Sequence changes in an antibody Fv against putative initiator RepB protein

Target, putative initiator RepB protein from Neisseriaceae: MEIEKRFTVYEIEQVAQLSSGYAMRLYEFFMQYFDKQTGKGWLEVSLVDLRFRFGLLPNEYARIGNFKTRVIDYSINEINKKTDLTATYEQRKNGRVITGFRFEFTRKQQQ

Starting Fv, with heavy (H:) and light (L:) chains each numbered sequentially: VH: QVQLVQSGAEVKKPGASVKVSCKASGYIFILSTMNWMRQAPGQGLEWMGWIIPRYGITKYADKFQGRVTFTLDTSISTAYMELSRLRSDDTAVYYCARARSLFEYFDYWGQGTLVTVSS VL: DVVMTQSPLSLPVTLGQPASISCRSSQSPHGIKVSTDLHWYLQKPGQSPQLLIYKVSNRASGVPDRFSGSGSGTDFTLKISRVEAEDVGVYYCMQSLIAPFTFGQGTKLEIK

Computed backbone of the complex, before any changes:
Amino acid sequence: MEIEKRFTVYEIEQVAQLSSGYAMRLYEFFMQYFDKQTGKGWLEVSLVDLRFRFGLLPNEYARIGNFKTRVIDYSINEINKKTDLTATYEQRKNGRVITGFRFEFTRKQQQ
Amino acid sequence: QVQLVQSGAEVKKPGASVKVSCKASGYIFILSTMNWMRQAPGQGLEWMGWIIPRYGITKYADKFQGRVTFTLDTSISTAYMELSRLRSDDTAVYYCARARSLFEYFDYWGQGTLVTVSS
Amino acid sequence: DVVMTQSPLSLPVTLGQPASISCRSSQSPHGIKVSTDLHWYLQKPGQSPQLLIYKVSNRASGVPDRFSGSGSGTDFTLKISRVEAEDVGVYYCMQSLIAPFTFGQGTKLEIK
């Protein structure tokens, strides 16, 4: 069982609040690049690599609009609502074709 | 030889609470998650939530939030499910089941505990 | 919630004949599909459920090779190549991608 090897107790508390396996996988991916000292991180990833990290078969969410809406936007919304992070992303393109994403994420400030 | 052994059947009146135990053996209790399901007579299965034994961290299905509590006694490898403010439609067989991680299948199940709620 | 729909709900079969059970997932309100997080359980008469197939196509330990699973996205199938008397019971699919985890209604397999 692998939960403890990848997370602190605090991070397990954050992940346990998520209702989506895609959101959990994305949060885990962000934590690999999160700088605990600054409370910030960023990640640039190709579309192909990101789909692989979600465990998607080639025919699953093959249309980019469905992938963005159903996998990425849903996961970001869950992370922003339910965890200590605020995350956004920008698309990377070659011409009009989306080739990747740049995510930026920061620890929420207390009010 | 993983085994999950649950406490015996219970008969309760509406408004009461019930606490079902699930004793685990044959694996390292704190390295898995414990899930709870129920099955009303003649009906299908319904997931109630999980608990992470190492940390006591819980997640409840929204339907049960506020009425159900999962707890542990790790010294005897036992998980507990307590359901309060019982009503007749809580009559069901309650199951515990083990999963390796949070969004995983359930590889071993307890034998079930019948809870009957009648006035 | 993701709704899991099984077909048929009642499945009478002759011993030694093949059987096939379909499971279809709804999309969540945001259009999320179950993908590979689909599992099958068998509940034999008077018993608790037991894991049969995990992650679409992987047989659990001790499950005979006459059981196979397939599918992707929202459409999944459990097949039994030759039904035996011990296969009688209720078969459930379950998705574990979106909480709450949800089960199909069950398919009751009976010998004719």

All structures and shifts in binding described here come from computational assessment of predicted interfaces, not from measurement.

The first variant changes L:Lys33 to Met and L:Ala99 to Leu, and ranks better than the starting design, becoming the incumbent. L:Met33 keeps the packing and backbone hydrogen bond with target Tyr61 (target residues carry no prefix), and L:Leu99 keeps those with Ser19. Nearby, L:Gly31 gains a backbone hydrogen bond to Tyr61. Greater hydrophobicity may suit these sites, but neither change is tested alone.

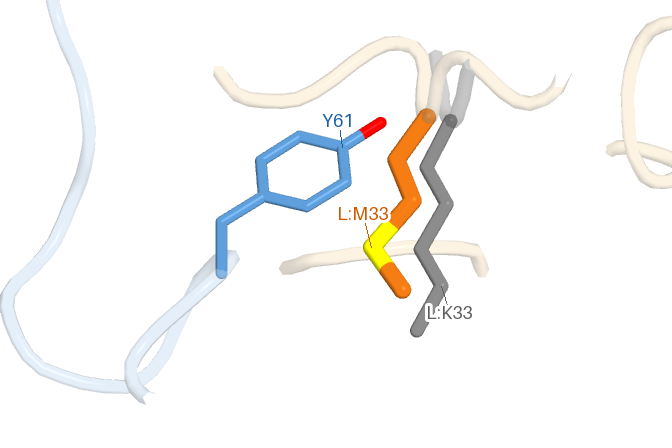
L:Lys33 to Met beside Tyr61, with the old side chain gray, the new one orange and the target blue. Throughout, dashed lines are the polar contacts of just the one model drawn; the discussion ignores those that don't recur across predictions.

Changing L:Leu97 to Tyr ranks far worse. In CDR-L3, the leucine lies against Gly21 and Tyr22 and bonds backbone to backbone with Gly21. The variant cannot be placed reliably on the target, which suggests that a rigid aromatic ring fits this close approach poorly.

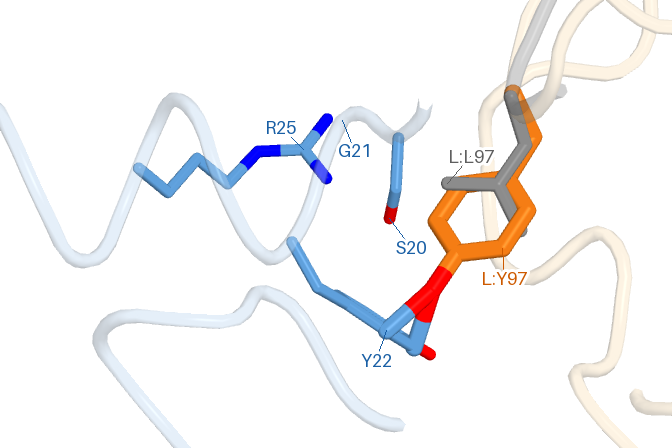
L:Leu97 to Tyr, with Ser20, Gly21, Tyr22 and Arg25.

H:Arg100 to Lys leaves the ranking essentially unchanged, and the incumbent stays. Both residues are positively charged, and both join CDR-H3 to Ile3 through a hydrogen bond between backbones.

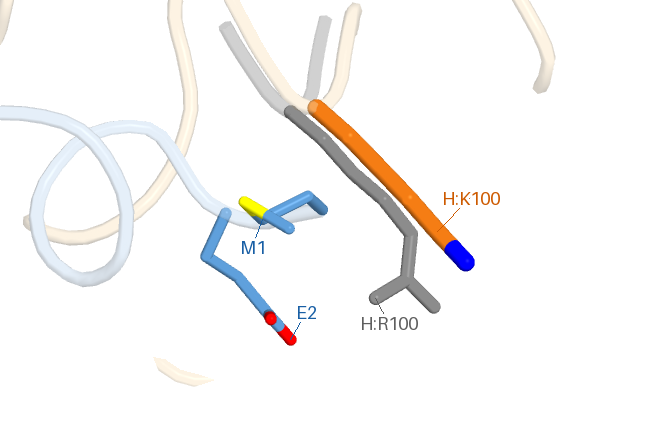
H:Arg100 to Lys near Met1 and Glu2.

With H:Arg54 to Glu and H:Tyr55 to Trp, the modelled interface deteriorates. The charge reversal in CDR-H2 trades packing and a salt bridge with Glu4 for a salt bridge with Arg6, while tryptophan covers Val9 and Ile12 as tyrosine does. Backbone hydrogen bonds from H:Arg100 to Ile3 and L:Gly31 to Tyr61 disappear, possibly adding to the cost.

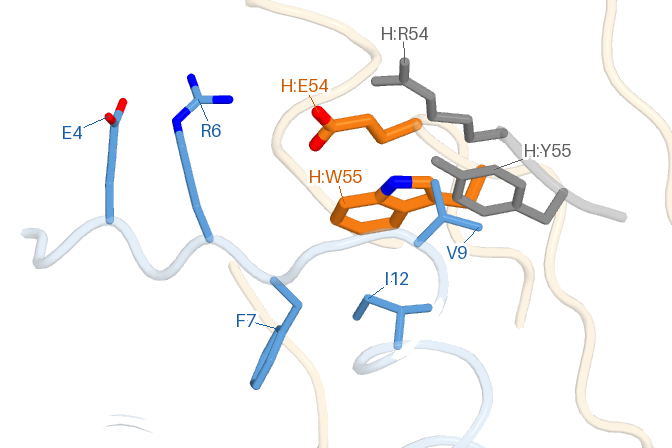
H:Arg54 to Glu and H:Tyr55 to Trp, with Glu4, Arg6, Val9 and Ile12.

A variant combining H:Arg100 to Ser with H:Leu102 to Tyr is predicted to bind more weakly. Serine loses the backbone bond to Ile3. Tyrosine keeps Val15 and reaches Phe7, but gives up leucine's contacts with Ile3 and Met24. H:Ser101 also leaves Ile3, and light-chain contacts with Tyr61 and Ser20 are lost, so the disturbance extends to both chains.

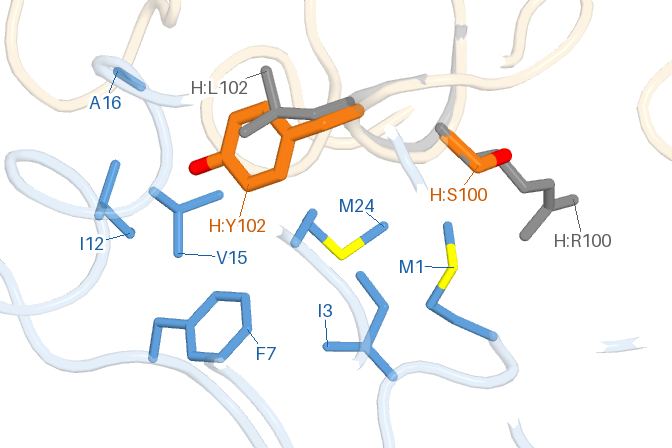
H:Arg100 to Ser and H:Leu102 to Tyr, with Ile3, Phe7, Val15 and Met24.

H:Arg100 to Phe together with L:Thr36 to Trp ranks far worse. In the incumbent, the arginine's backbone bonds to Ile3 and the threonine only grazes Gly55 and Leu57. The added aromatic bulk may be hard to accommodate, but no dependable complex is predicted, and either change could be responsible.

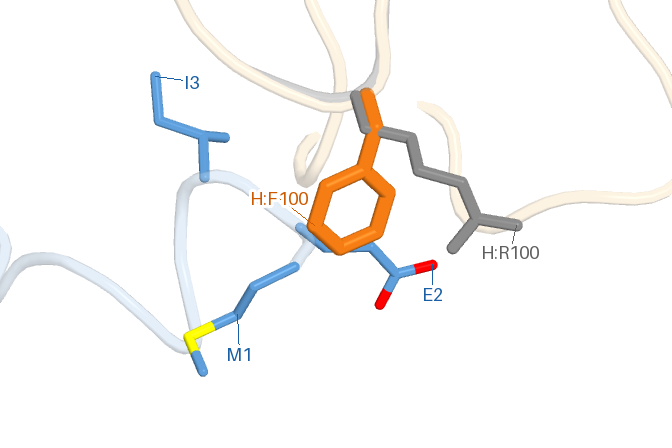
H:Arg100 to Phe, laid onto the incumbent's pose, near Met1, Glu2 and Ile3.

When H:Leu102 changes to Lys, predicted binding is much weaker. Leucine occupies a nonpolar patch formed by Ile3, Val15 and Met24, and with lysine the binding arrangement becomes uncertain. A likely reason is the cost of removing a charged group from water without supplying a partner.

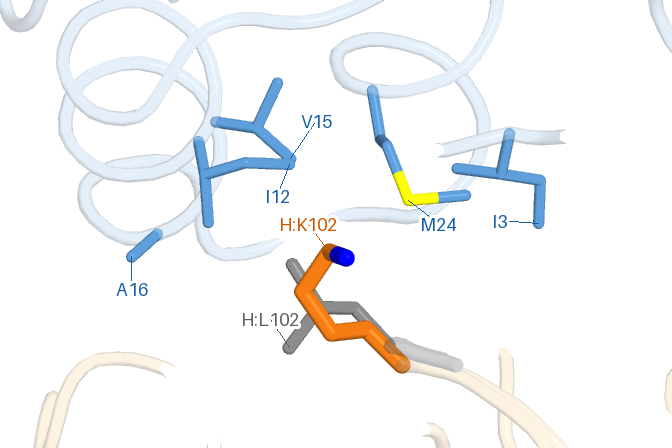
H:Leu102 to Lys among Ile3, Ile12, Val15, Ala16 and Met24.

L:Thr36 to Asn improves the modelled interface and is carried forward. Whereas threonine only brushes Gly55 and Leu57, asparagine settles against Gly55, although L:Gly31 loses its bond to Tyr61. The slightly longer polar side chain may fit this target loop more closely.

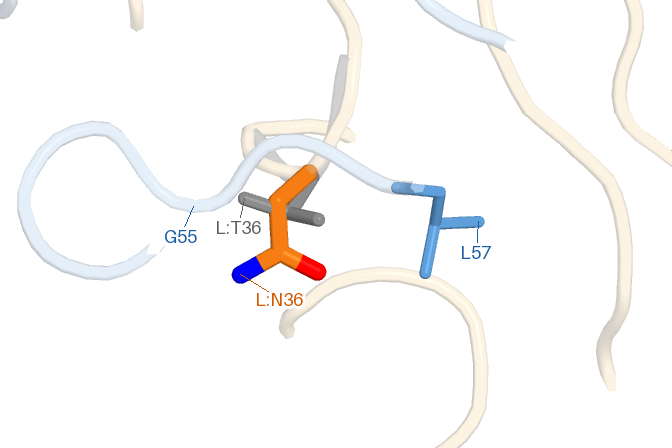
L:Thr36 to Asn beside Gly55 and Leu57.

Pairing H:Leu31 to Ser with H:Arg100 to Lys ranks better, and both changes enter the incumbent. In CDR-H1, leucine's packing against Glu4 gives way to serine's contact with Glu2 and a bond between its backbone and that of Ile3. H:Lys100 also bonds to the Ile3 backbone, where arginine by now only skims the target. Since the lysine change alone is neutral in an earlier incumbent, serine may matter more, perhaps by letting the target's N-terminus approach.

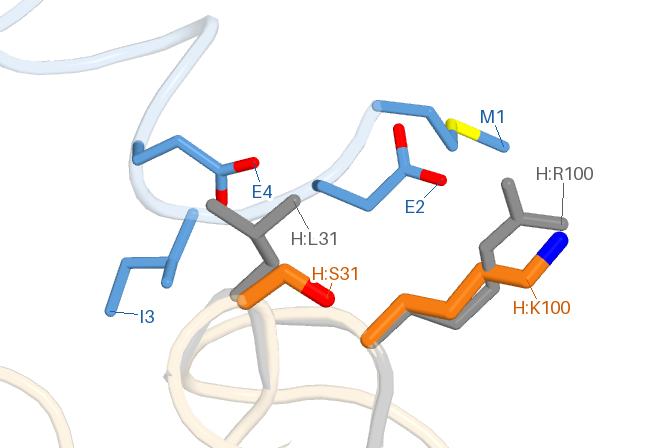
H:Leu31 to Ser and H:Arg100 to Lys, with Met1, Glu2, Ile3 and Glu4.

The combination of H:Tyr55 to Phe and H:Ile57 to Tyr ranks worse. Phenylalanine retains Val9 and Ile12, and the new tyrosine adds Ile12 and Ala16 to isoleucine's contact with Glu13. This broader packing along the helix does not explain the decline.

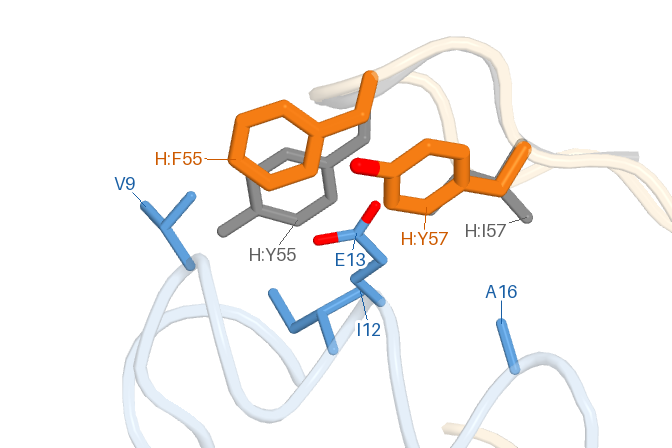
H:Tyr55 to Phe and H:Ile57 to Tyr, with Val9, Ile12, Glu13 and Ala16.

With H:Ser31 to Asn and L:Leu97 to Val, the Fv is predicted to bind far more weakly. Asparagine touches Glu2 and Glu4 but lacks serine's backbone bond to Ile3. The shorter valine keeps the Gly21 hydrogen bond and the Tyr22 contact, yet no longer packs against Gly21. Elsewhere, L:Gln27 gains a hydrogen bond to Arg70, while those from H:Ser101 to Arg6 and L:Ser72 to Asn59 vanish. Side-chain size may matter at either changed site.

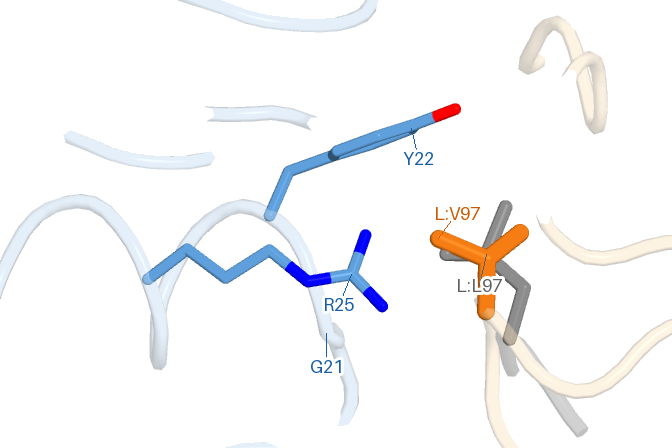
L:Leu97 to Val beside Gly21, Tyr22 and Arg25.

Changing L:His30 to Arg and L:Ser35 to Val makes the modelled interface deteriorate sharply. Arginine stays against Tyr74, but loses histidine's backbone hydrogen bond to Arg70 and brings a positive charge near Lys81. Valine contacts Leu56 and Glu60 but has no hydroxyl to maintain serine's bond to Tyr22. L:Met33 and L:Ser72 also lose their packing with Glu60. Repulsion and lost hydrogen bonding are both plausible costs.

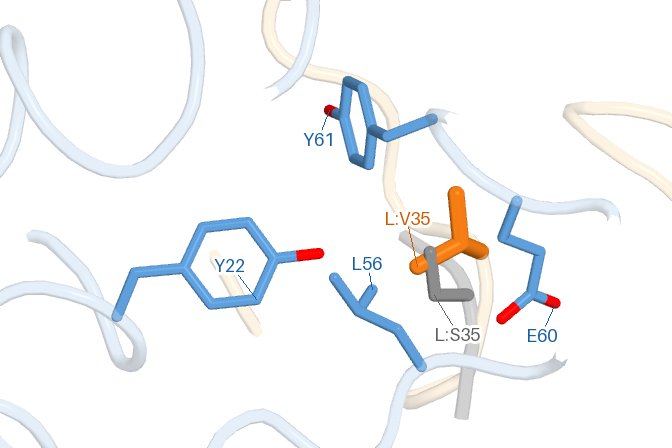
L:Ser35 to Val, with Tyr22, Leu56, Glu60 and Tyr61.

H:Ser101 to Arg with L:Ser35 to Asn ranks far below the incumbent. Arginine reaches Met1 and forms a salt bridge with Glu28, but replaces serine's hydrogen bond to Arg6 with a close approach of like charges. Asparagine preserves the Tyr22 bond and adds packing with Leu56 and Glu60. Repulsion may contribute, as may the loss of the H:Lys100 bond to Ile3 and the L:Met33 contact with Glu60.

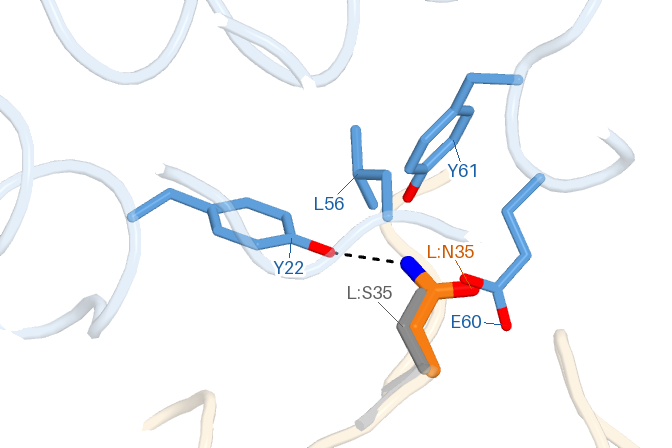
L:Ser35 to Asn, with Tyr22, Leu56, Glu60 and Tyr61.

For H:Ser101 to Ile plus L:Asn36 to His, much weaker binding is predicted. Isoleucine lies against Ile3, Arg6 and Phe7, but its side chain cannot hydrogen-bond to Arg6. Histidine bonds to the Gly55 backbone and contacts Gly55 and Leu57, where asparagine now makes only glancing contact. H:Lys100 gains Met1, but H:Ile52 loses Ile3, H:Leu102 loses Met24 and L:Met33 loses Glu60. The new contacts appear to come at the expense of established ones.

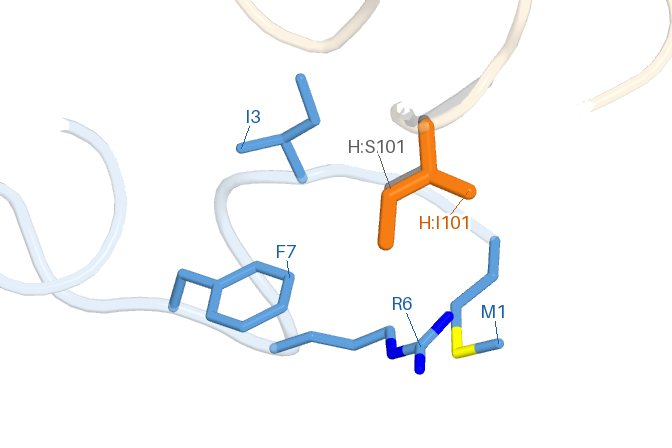
H:Ser101 to Ile among Met1, Ile3, Arg6 and Phe7.

A variant carrying H:Phe103 to Leu and L:Leu97 to Asp ranks far worse. The original residues converge on Gly21, with phenylalanine also covering Ser19, Ser20 and Met24, and leucine covering Tyr22. The variant yields no trustworthy placement. Removing the ring or burying a carboxylate could each undermine this shared patch.

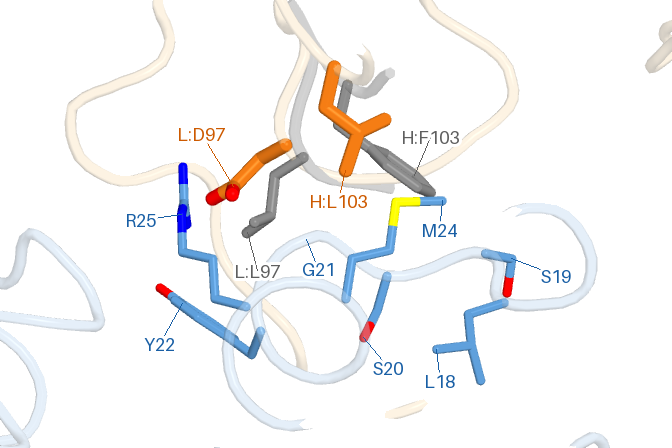
H:Phe103 to Leu and L:Leu97 to Asp, with Ser19, Ser20, Gly21, Tyr22 and Met24.

After H:Ser31 to Leu and L:Gly31 to Phe, the modelled interface deteriorates greatly. Leucine keeps Glu2 but forfeits the Ile3 backbone bond, as asparagine does at this position. Phenylalanine makes a backbone hydrogen bond to Arg70, which glycine scarcely reaches, but neighboring L:His30 leaves Tyr74. New hydrogen bonds to Glu4 and Glu60 appear elsewhere, while H:Ile52 loses Ile3 and H:Ser101 loses its Arg6 bond. The cost cannot be assigned to one change.

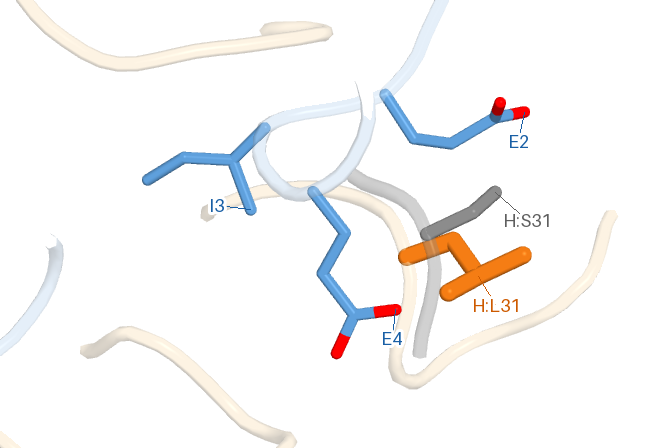
H:Ser31 to Leu beside Glu2, Ile3 and Glu4.

With H:Arg54 to Lys and H:Tyr55 to Thr, the variant is predicted to bind more tightly and becomes the incumbent. Arginine at this stage hardly meets Glu4, whereas lysine forms a salt bridge with it and lies along Glu4, Val9 and Ile12. Threonine gives up Val9 but keeps Ile12. New packing also joins H:Ile30 to Glu4, H:Thr33 to Ile3 and H:Ile57 to Ile12, suggesting that the smaller pair lets the heavy chain sit closer.

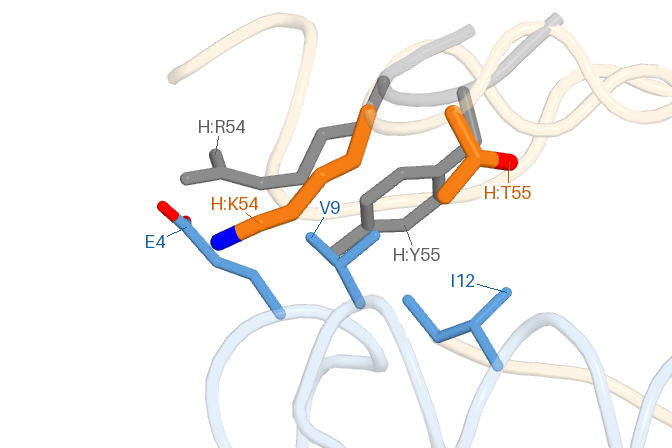
H:Arg54 to Lys and H:Tyr55 to Thr, with Glu4, Val9 and Ile12.

This incumbent is the best design overall, ranking far better than the start with a confidently predicted interface. It carries H:Ser31, H:Lys54, H:Thr55, H:Lys100, L:Met33, L:Asn36 and L:Leu99.

Final Fv: VH: QVQLVQSGAEVKKPGASVKVSCKASGYIFISSTMNWMRQAPGQGLEWMGWIIPKTGITKYADKFQGRVTFTLDTSISTAYMELSRLRSDDTAVYYCARAKSLFEYFDYWGQGTLVTVSS VL: DVVMTQSPLSLPVTLGQPASISCRSSQSPHGIMVSNDLHWYLQKPGQSPQLLIYKVSNRASGVPDRFSGSGSGTDFTLKISRVEAEDVGVYYCMQSLILPFTFGQGTKLEIK

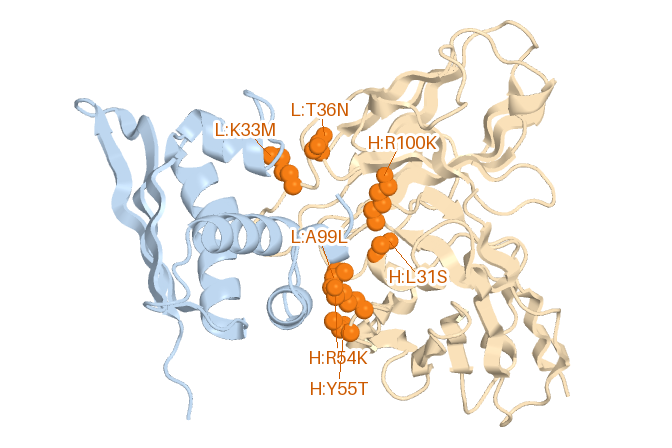
The final complex, with the target pale blue, the binder pale orange and side chains that differ from the start as orange spheres.

At the target's N-terminus, the predictions favor backbone pairing with Ile3 through a small H:Ser31 and through H:Lys100. They favor H:Lys54 against Glu4, alongside a compact H:Thr55 and nonpolar H:Ile52 and H:Ile57 on Ile12. Arg6 is met by small, polar H:Ser101 and acidic H:Glu104.

Around Ser19 to Met24, the preferred side chains are aliphatic H:Leu102 and L:Leu97 and aromatic H:Phe103, with L:Leu97 and L:Leu99 bonding to the target backbone. In CDR-L1, the favored arrangement places L:His30 and L:Ile32 against Tyr74, L:Met33 against Tyr61, polar L:Ser35 at Tyr22 and acidic L:Asp37 at Arg25. L:Asn36 is preferred to threonine, although its Gly55 packing does not persist.

The predictions argue most directly against lysine in place of H:Leu102 and tyrosine in place of L:Leu97. Paired changes also caution against positive charge near Arg6 or Lys81, and against larger side chains that add contacts while displacing existing hydrogen bonds and packing.